Scientist: The target is a type III pantothenate kinase from Chloroflexota: MLLTIDIGNTTTSLGLFEETANKDNTYNLLHRWDISTSLNNTPDEYGSTISNLIGINGYTVEHIKSTSICSVVPSITSTFTKMSEFYFNCSPLVIGTGIKTGINISYDSPRDVGTDRIVDAAAALQLYGGPAIIVDLGTATVFDAIDEKGTYLGGAITPGIEIAAETLFQKGSQLHRVELKAPPQAIGKNTIHSLQSGLLFGFADLIRGMIKRFKSELKNPDTTVIGTGGLVHEINQKENLFDIINPNLTITGLAIIYNLNKN

The starting binder is a nanobody, numbered sequentially: QVQLQESGGGLVQAGGSLRLSCAASGSFRKILLAGWYRQAPGKQRELVAHSMIGGRTDYADSVKGRFTISRDNAKNTVYLQMNSLKPEDTAVYYCNADLLLRSREIGDYWGQGTQVTVSS

The predicted pose of the binder on its target:
């Protein structure tokens, strides 16, 4: 089995994959876990937590033979490397310089592209083809563009919905967290509906507008739009923003890249 | 209505070659994952080869080096080139594909199957 690890600023996502030539798909995701990203956890704390999650869900930890890691938090990449060696007896594939990704990068400095964005692009190209736009609704809201030849062209970054909401709560003492749920209409008649309207409809329209701009620059109105990230279902409810929703894009992309490099 | 139609099966002598074609038709946007499966009498259906739209291919160990999957996305067609055929390759071969529909759903579709018979 392969364990893929996506280390984000807020959340670390884990994917457990089975590889078999006799399956209907190349990348069989058995289970997904999300844990909080902690800068202070030791290899033993992560190893214990992850091993326990795997065991409780009926999987055998000793059957993990490989790990694949992307990280946007450099300070804990070595922690997860040590954890993989100590608890899974394997050296991880860490996404970075010299790793085959299956994509070309058309950025002024390729090193400036976050590894998670590269992984998402590789997955989108392999699974869905180009041209493509990826919208990742995580800690940040991230847009990435891929052309039909598999070239990563760049994208856009804006605050995530939860960060924007948290800023209102911290700056507005009378404001409270609200459920991301469509209010009856865009013009909210109370504070709860006003917050829900601005967060849900406002971000949906932001996403729709950016997709339109990207399709125009790609010169292809039929560009495939892929939604991912923890809030993809909440934002897409009645908005119909995406052609494809794949919440597991990044962890699946780590499995794709692992297979490109295992030989 | 989406349909997968196989062609190119038949009878061939051991050591010979066949090329299977699978043409997808109907209202869809893309063929995503596509593949070939086979089922010999009294056996379970098994994966032969599959191809992702992005170009990655995988093969069953029993056919590596002899079979090649390919695709022509402009023609919505998936091919299986079968070389150095053996009597053990005798089976009904099925096309399978995940299609991105115009409704923004991904549907899993199967062809009717085409018989391949390899005589000794």
């Amino acid at each position: 089995m392969l364990l893929t690890i996506d280390i984000g600023n807020t959340t670390t996502s884990l994917g457990l994959f089975e590889e078999t030539a006799n399956k209907d798909n190349t990348y069989n995701l058995l289970h997904r876990w999300d844990i909080s990203t902690s800068l202070n956890n030791t290899p033993d704390e992560y190893g214990s937590t992850i091993s326990n999650l795997i065991g409780i869900n009926g999987y055998t930890v000793e059957h993990i033979k490989s790990t694949s890691i992307c990280s946007v938090v450099p300070s804990i990449t070595s922690t997860f490397t040590k954890m993989s060696e100590f608890y899974f007896n394997c050296s991880p594939l860490v996404i970075g310089t010299g790793i085959k990704t299956g994509i070309n990068i058309s950025y002024d400095s390729p090193r400036d592209v976050g590894t998670d964005r590269i992984v998402d692009a590789a997955a989108a190209l392999q699974l869905y083809g180009g041209p493509a736009i990826i919208v990742d609704l995580g800690t940040a809201t991230v847009f990435d563009a891929i052309d039909e030849k598999g070239t990563y062209l760049g994208g856009a970054i804006t605050p995530g919905i939860e960060i924007a909401a948290e800023t209102l709560f911290q700056k507005g003492s009378q404001l409270h967290r609200v459920e991301l749920k469509a209010p009856p209409q865009a013009i909210g008649k109370n504070t709860i509906h006003s917050l829900q309207s601005g967060l849900l409809f406002g971000f949906a329209d932001l996403i729709r507008g950016m997709i339109k701009r990207f399709k125009s620059e790609l010169k292809n109105p039929d560009t495939t739009v892929i939604g991912t990230g923890g809030l993809v279902h909440e934002i897409n409810q009645k908005e119909n923003l995406f052609d494809i929703i794949n919440p597991n894009l990044t962890i699946t992309g780590l499995a794709i890249i692992y297979n490109l490099n295992k030989n | 209505q989406v349909q997968l139609q196989e062609s190119g099966g038949g009878l061939v002598q051991a050591g010979g070659s066949l090329r299977l074609s699978c043409a997808a038709s109907g209202s869809f946007r893309k063929i995503l994952l596509a593949g070939w499966y086979r089922q010999a009498p009294g056996k379970q259906r098994e994966l032969v080869a599959h191809s992702m739209i992005g170009g990655r291919t995988d093969y069953a160990d029993s056919v590596k080096g002899r079979f090649t999957i390919s695709r022509d996305n402009a023609k919505n067609t998936v091919y299986l080139q079968m070389n150095s055929l053996k009597p053990e390759d005798t089976a009904v071969y099925y096309c399978n594909a995940d299609l991105l529909l115009r409704s923004r759903e991904i549907g899993d579709y199967w062809g009717q199957g085409t018989q391949v018979t390899v005589s000794s």

Colleague: All structures and binding effects here are computed estimates that experiments would have to confirm.

Scientist: The first round is H50F/G54L, in the binder's CDR2. H50 rests against target N25 and T26, while G54 makes a backbone-to-backbone hydrogen bond with target Q126. Is it true that this variant binds more poorly?

Colleague: Yes, far more poorly by prediction, with no reliable binding arrangement. Added bulk at either position could be responsible.

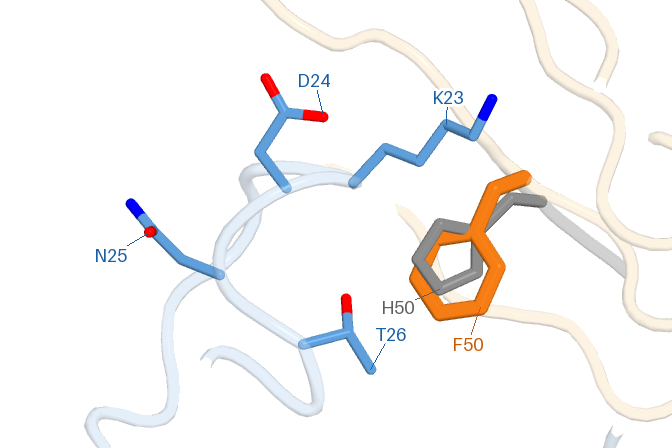
H50F beside target K23, D24, N25 and T26, with the old side chain gray, the new one orange and the target blue. Only one of the repeated predictions is pictured each time, with dashes for its possible hydrogen bonds; the text goes by what most predictions agree on, which may be fewer bonds.

Scientist: Next is L32Y/I53F/R56G. L32 in CDR1 touches target Y128. In CDR2, I53 touches target Y128 and G129, while R56 hydrogen-bonds to target Y27 and contacts Q126 and N259. Might we expect poorer binding?

Colleague: Yes, much poorer, with no dependable complex. Two aromatic rings may crowd Y128, and glycine removes a contacting side chain, but the effects can't be separated.

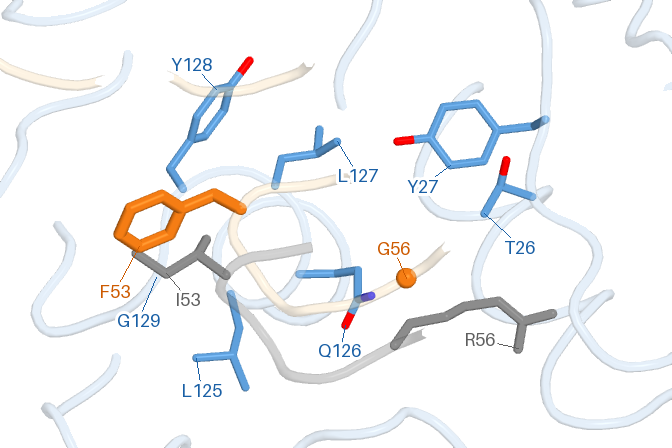
I53F and R56G near target Y27, Q126, Y128 and G129.

Scientist: In CDR3, L100 touches target I244. R104 hydrogen-bonds to target N240, lies against F242 and forms a salt bridge with D243. Does L100V/R104S reduce affinity?

Colleague: Yes, predicted affinity falls sharply, and the binder's placement is uncertain. Serine can't supply a salt bridge, and valine may fall short of I244.

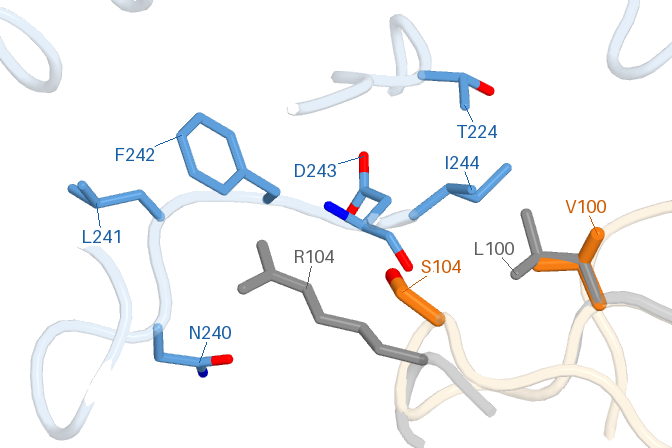
L100V/R104S laid onto the earlier pose, near target N240, F242, D243 and I244.

Scientist: Could G54L alone, where the backbone bonds to target Q126, give a tighter hold?

Colleague: No, the modelled hold is far looser, with no trustworthy pose. This replacement could explain the first round by itself. Glycine probably allows a close approach or backbone shape that leucine doesn't.

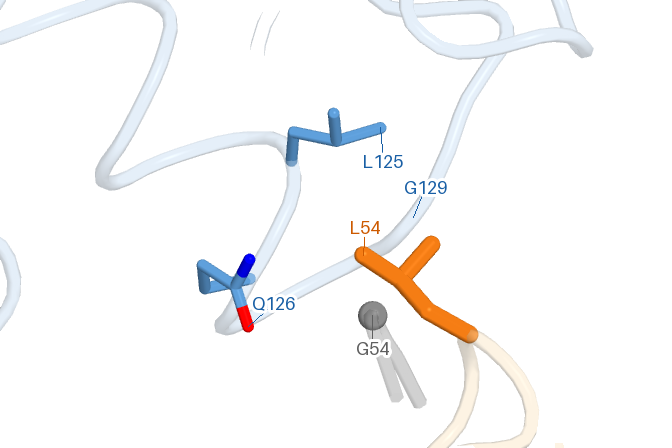
G54L beside target L125, Q126 and G129.

Scientist: Now R29K/I53T. R29 in CDR1 bonds to the backbone of target D222 and pairs with D243; I53 meets target Y128 and G129. Is it fair to suspect weaker binding?

Colleague: Yes, the prediction is much weaker, without a convincing fit. Lysine keeps the charge but may not bridge both partners, and threonine offers less nonpolar surface. Either could matter.

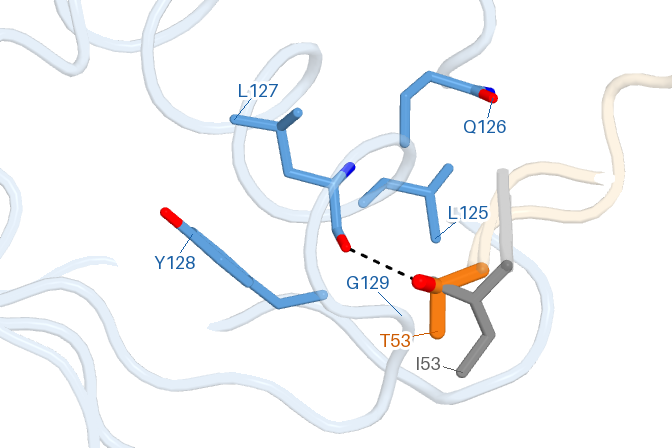
I53T near target Q126, L127, Y128 and G129.

Scientist: Take I31V/M52L/R104K. I31 in CDR1 has no lasting contact, M52 in CDR2 touches target T26, Y27, Q126 and L127, and R104 engages target N240, F242 and D243. Might this bind more poorly?

Colleague: No, it should bind better, and it becomes the incumbent. L52 keeps those contacts except T26, K104 retains an N240 hydrogen bond and the D243 salt bridge, and V31 still makes no steady contact. Leucine may suit that largely nonpolar patch, but no single replacement can take the credit.

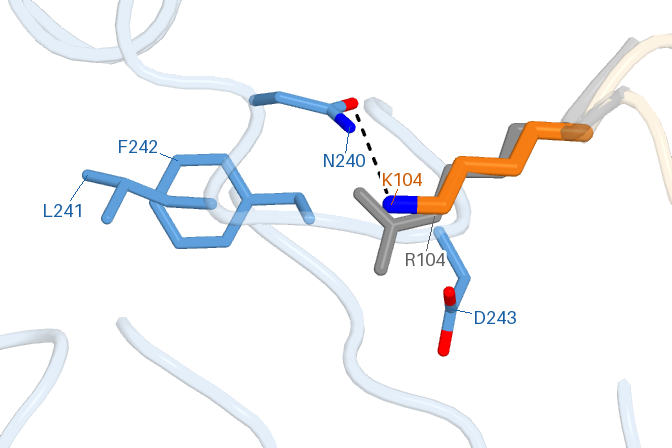
R104K beside target N240, F242 and D243.

Scientist: Starting from there, consider L52K/D98T/K104L. L52 touches target Y27, Q126 and L127, D98 in CDR3 has no stable partner, and K104 binds target N240 and D243. Does affinity drop?

Colleague: Yes, steeply in the prediction, and no clear binding mode emerges. Plausible causes are placing a charge against Y27 and L127 and removing the charge facing D243.

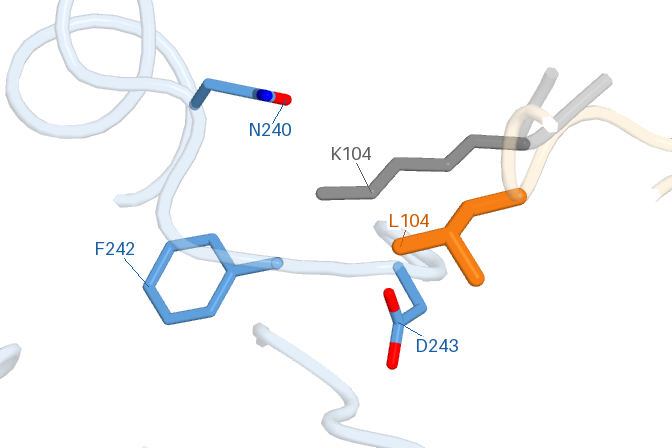
K104L laid onto the earlier pose, near target N240, F242 and D243.

Scientist: L33 in CDR1 only grazes target D24 and T26. Could L33T tighten the hold?

Colleague: No, the computed hold is much looser, with the pose in doubt. Such faint contacts don't explain that; perhaps leucine supports the binder's own loops.

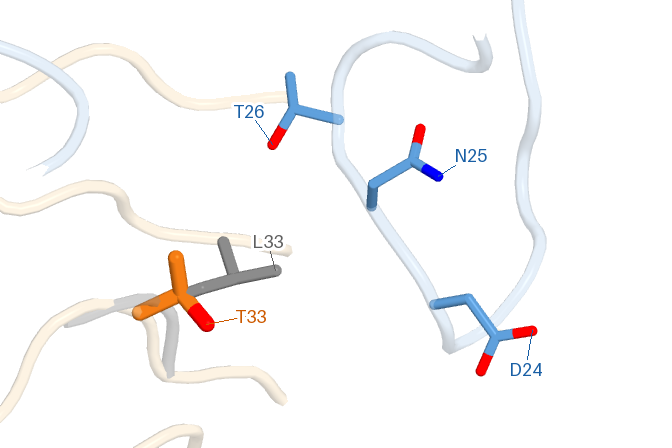
L33T laid onto the earlier pose, near target D24, N25 and T26.

Scientist: Then L32I/K104R, where L32 leans on target Y128 and K104 binds target N240 and D243. Is it true that this binds more weakly than the incumbent?

Colleague: Yes, far more weakly by prediction, with no secure placement. Arginine served at 104 in the starting binder, so I suspect isoleucine's branching near the backbone, though L32I isn't examined alone.

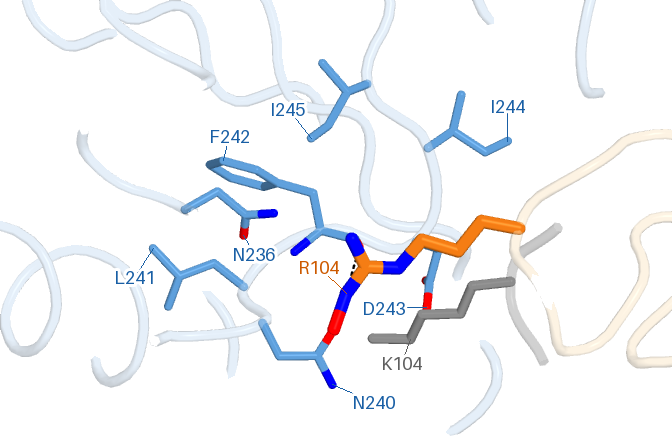
K104R near target N240, F242, D243 and I244.

Scientist: In CDR2, G54 hydrogen-bonds to target Q126 and G55 brushes it. Might G54M/G55S be expected to bind more poorly?

Colleague: Yes, much poorer binding is expected, again without a credible pose. That fits a need for glycine at 54 and leaves the effect of G55S unknown.

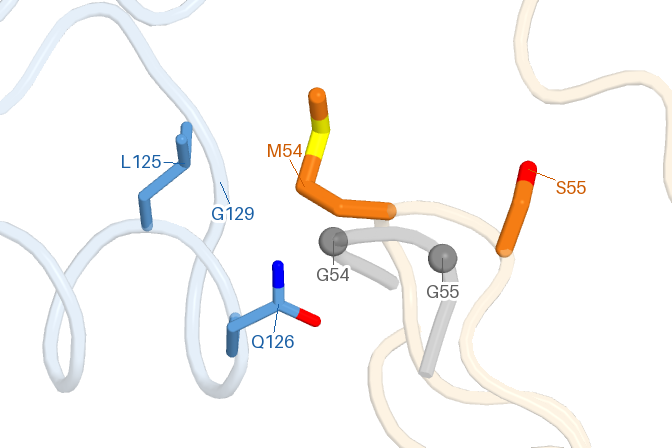
G54M/G55S beside target L125, Q126 and G129.

Scientist: In the incumbent, R56 bonds through its backbone to target Q126, touches N259 and sits near the positive K262. Does R56L reduce affinity?

Colleague: No, predicted affinity increases, making this the incumbent. L56 keeps the backbone bond and nestles against target Y27 and L260. It probably gains nonpolar contact while relieving repulsion from K262.

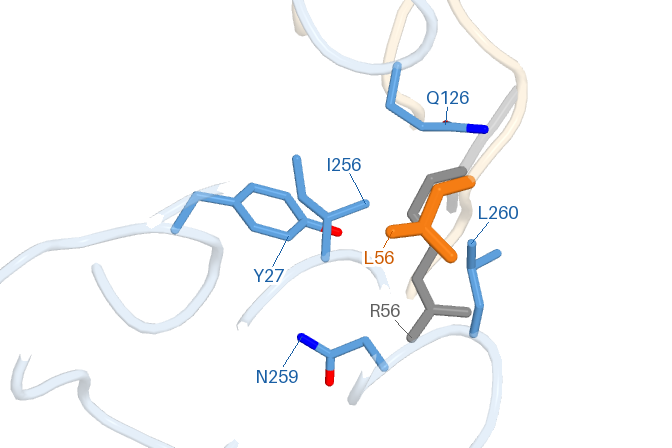
R56L among target Y27, Q126, I256, N259 and L260.

Scientist: L52 lies against target Y27, Q126 and L127. Could L52N give a tighter hold?

Colleague: No, the modelled hold is looser. N52 hydrogen-bonds to the Q126 backbone but gives up leucine's packing. Elsewhere, binder D98 and D108 gain salt bridges to target K23, while binder H50 loses contact with T26 and R29 loses its packing against D243. The new polar bonds apparently don't repay those losses.

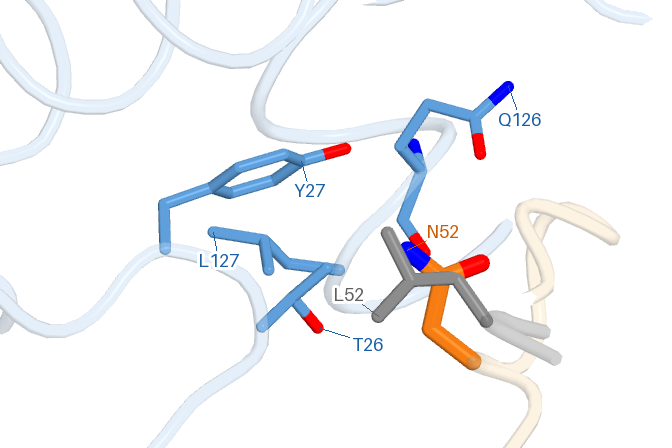
L52N near target T26, Y27, Q126 and L127.

Scientist: S103 in CDR3 has no persistent target contact. Is it fair to think S103N weakens binding?

Colleague: No, predicted binding is comparable, and the incumbent stays. N103 doesn't engage the target either, which may explain the tolerance. Binder Y37 and W110 gain contact with target K23, without evident benefit.

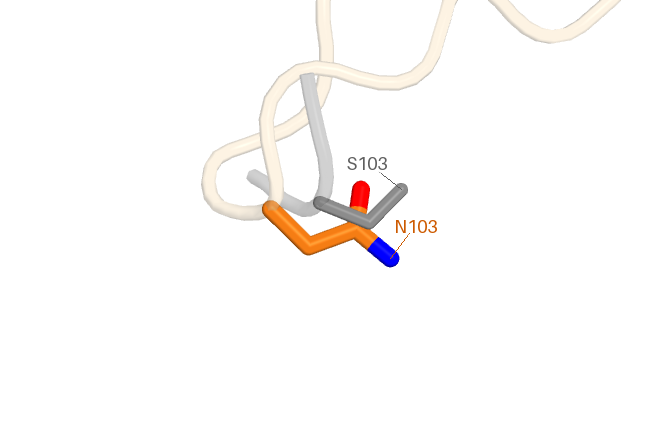
S103N, with no target residue close enough to draw.

Scientist: Neither T57 in CDR2 nor G107 in CDR3 touches the target steadily. Might T57A/G107L bind more poorly?

Colleague: No, it should bind better, so both replacements are kept. A57 just skims target Y27, L107 has no regular partner, and binder H50 loses a hydrogen bond to target T26. These contacts don't explain the gain; a change in loop shape is possible.

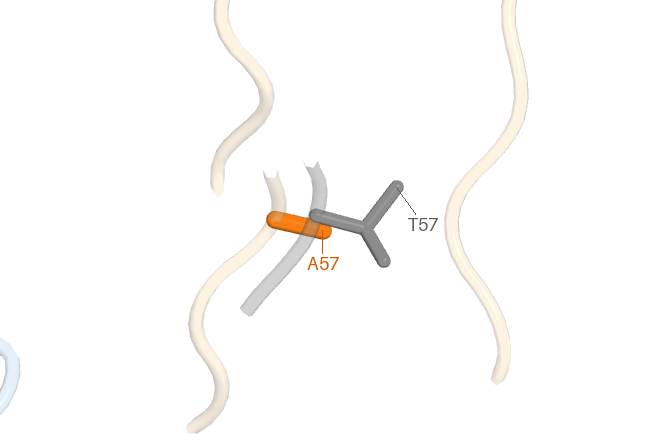
T57A, with no target residue near enough to show.

Scientist: Which design is best overall?

Colleague: That one, carrying I31V/M52L/R56L/T57A/R104K/G107L. It has a confident modelled interface and is predicted to bind far better than the start: QVQLQESGGGLVQAGGSLRLSCAASGSFRKVLLAGWYRQAPGKQRELVAHSLIGGLADYADSVKGRFTISRDNAKNTVYLQMNSLKPEDTAVYYCNADLLLRSKEILDYWGQGTQVTVSS

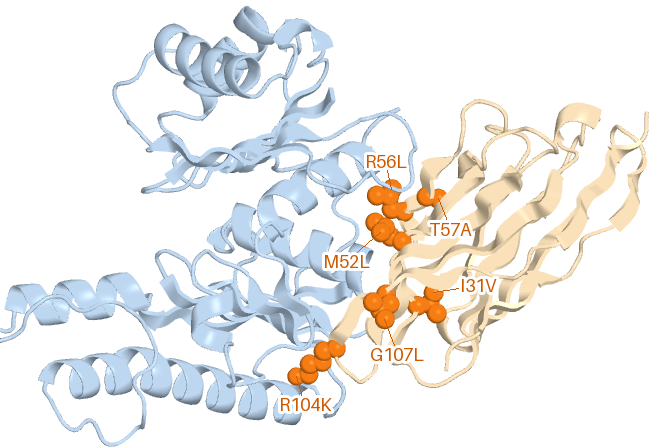
The final complex, with the target pale blue, the binder pale orange and side chains that differ from the start as orange spheres.

Scientist: What does this target want from a binder?

Colleague: The predictions favor leucines at binder 52 and 56, covering the target's Y27, L127, I256 and L260 between them. Glycine at 54 seems to let CDR2's backbone bond to target Q126. Binder L32 and I53 flank target Y128, K30 bonds to Y128's backbone and T224, and L100 meets I244. Positive side chains at binder 29 and 104 pair with target D243. Apart from 52, 54 and 56, these preferences rest on contacts and combined replacements, so they are less certain.

The predictions argue against bulk at binder 54, a polar residue at 52, a positive charge at 56 near target K262, and losing the charge at 104. They also favor keeping binder L33, however little it touches the target.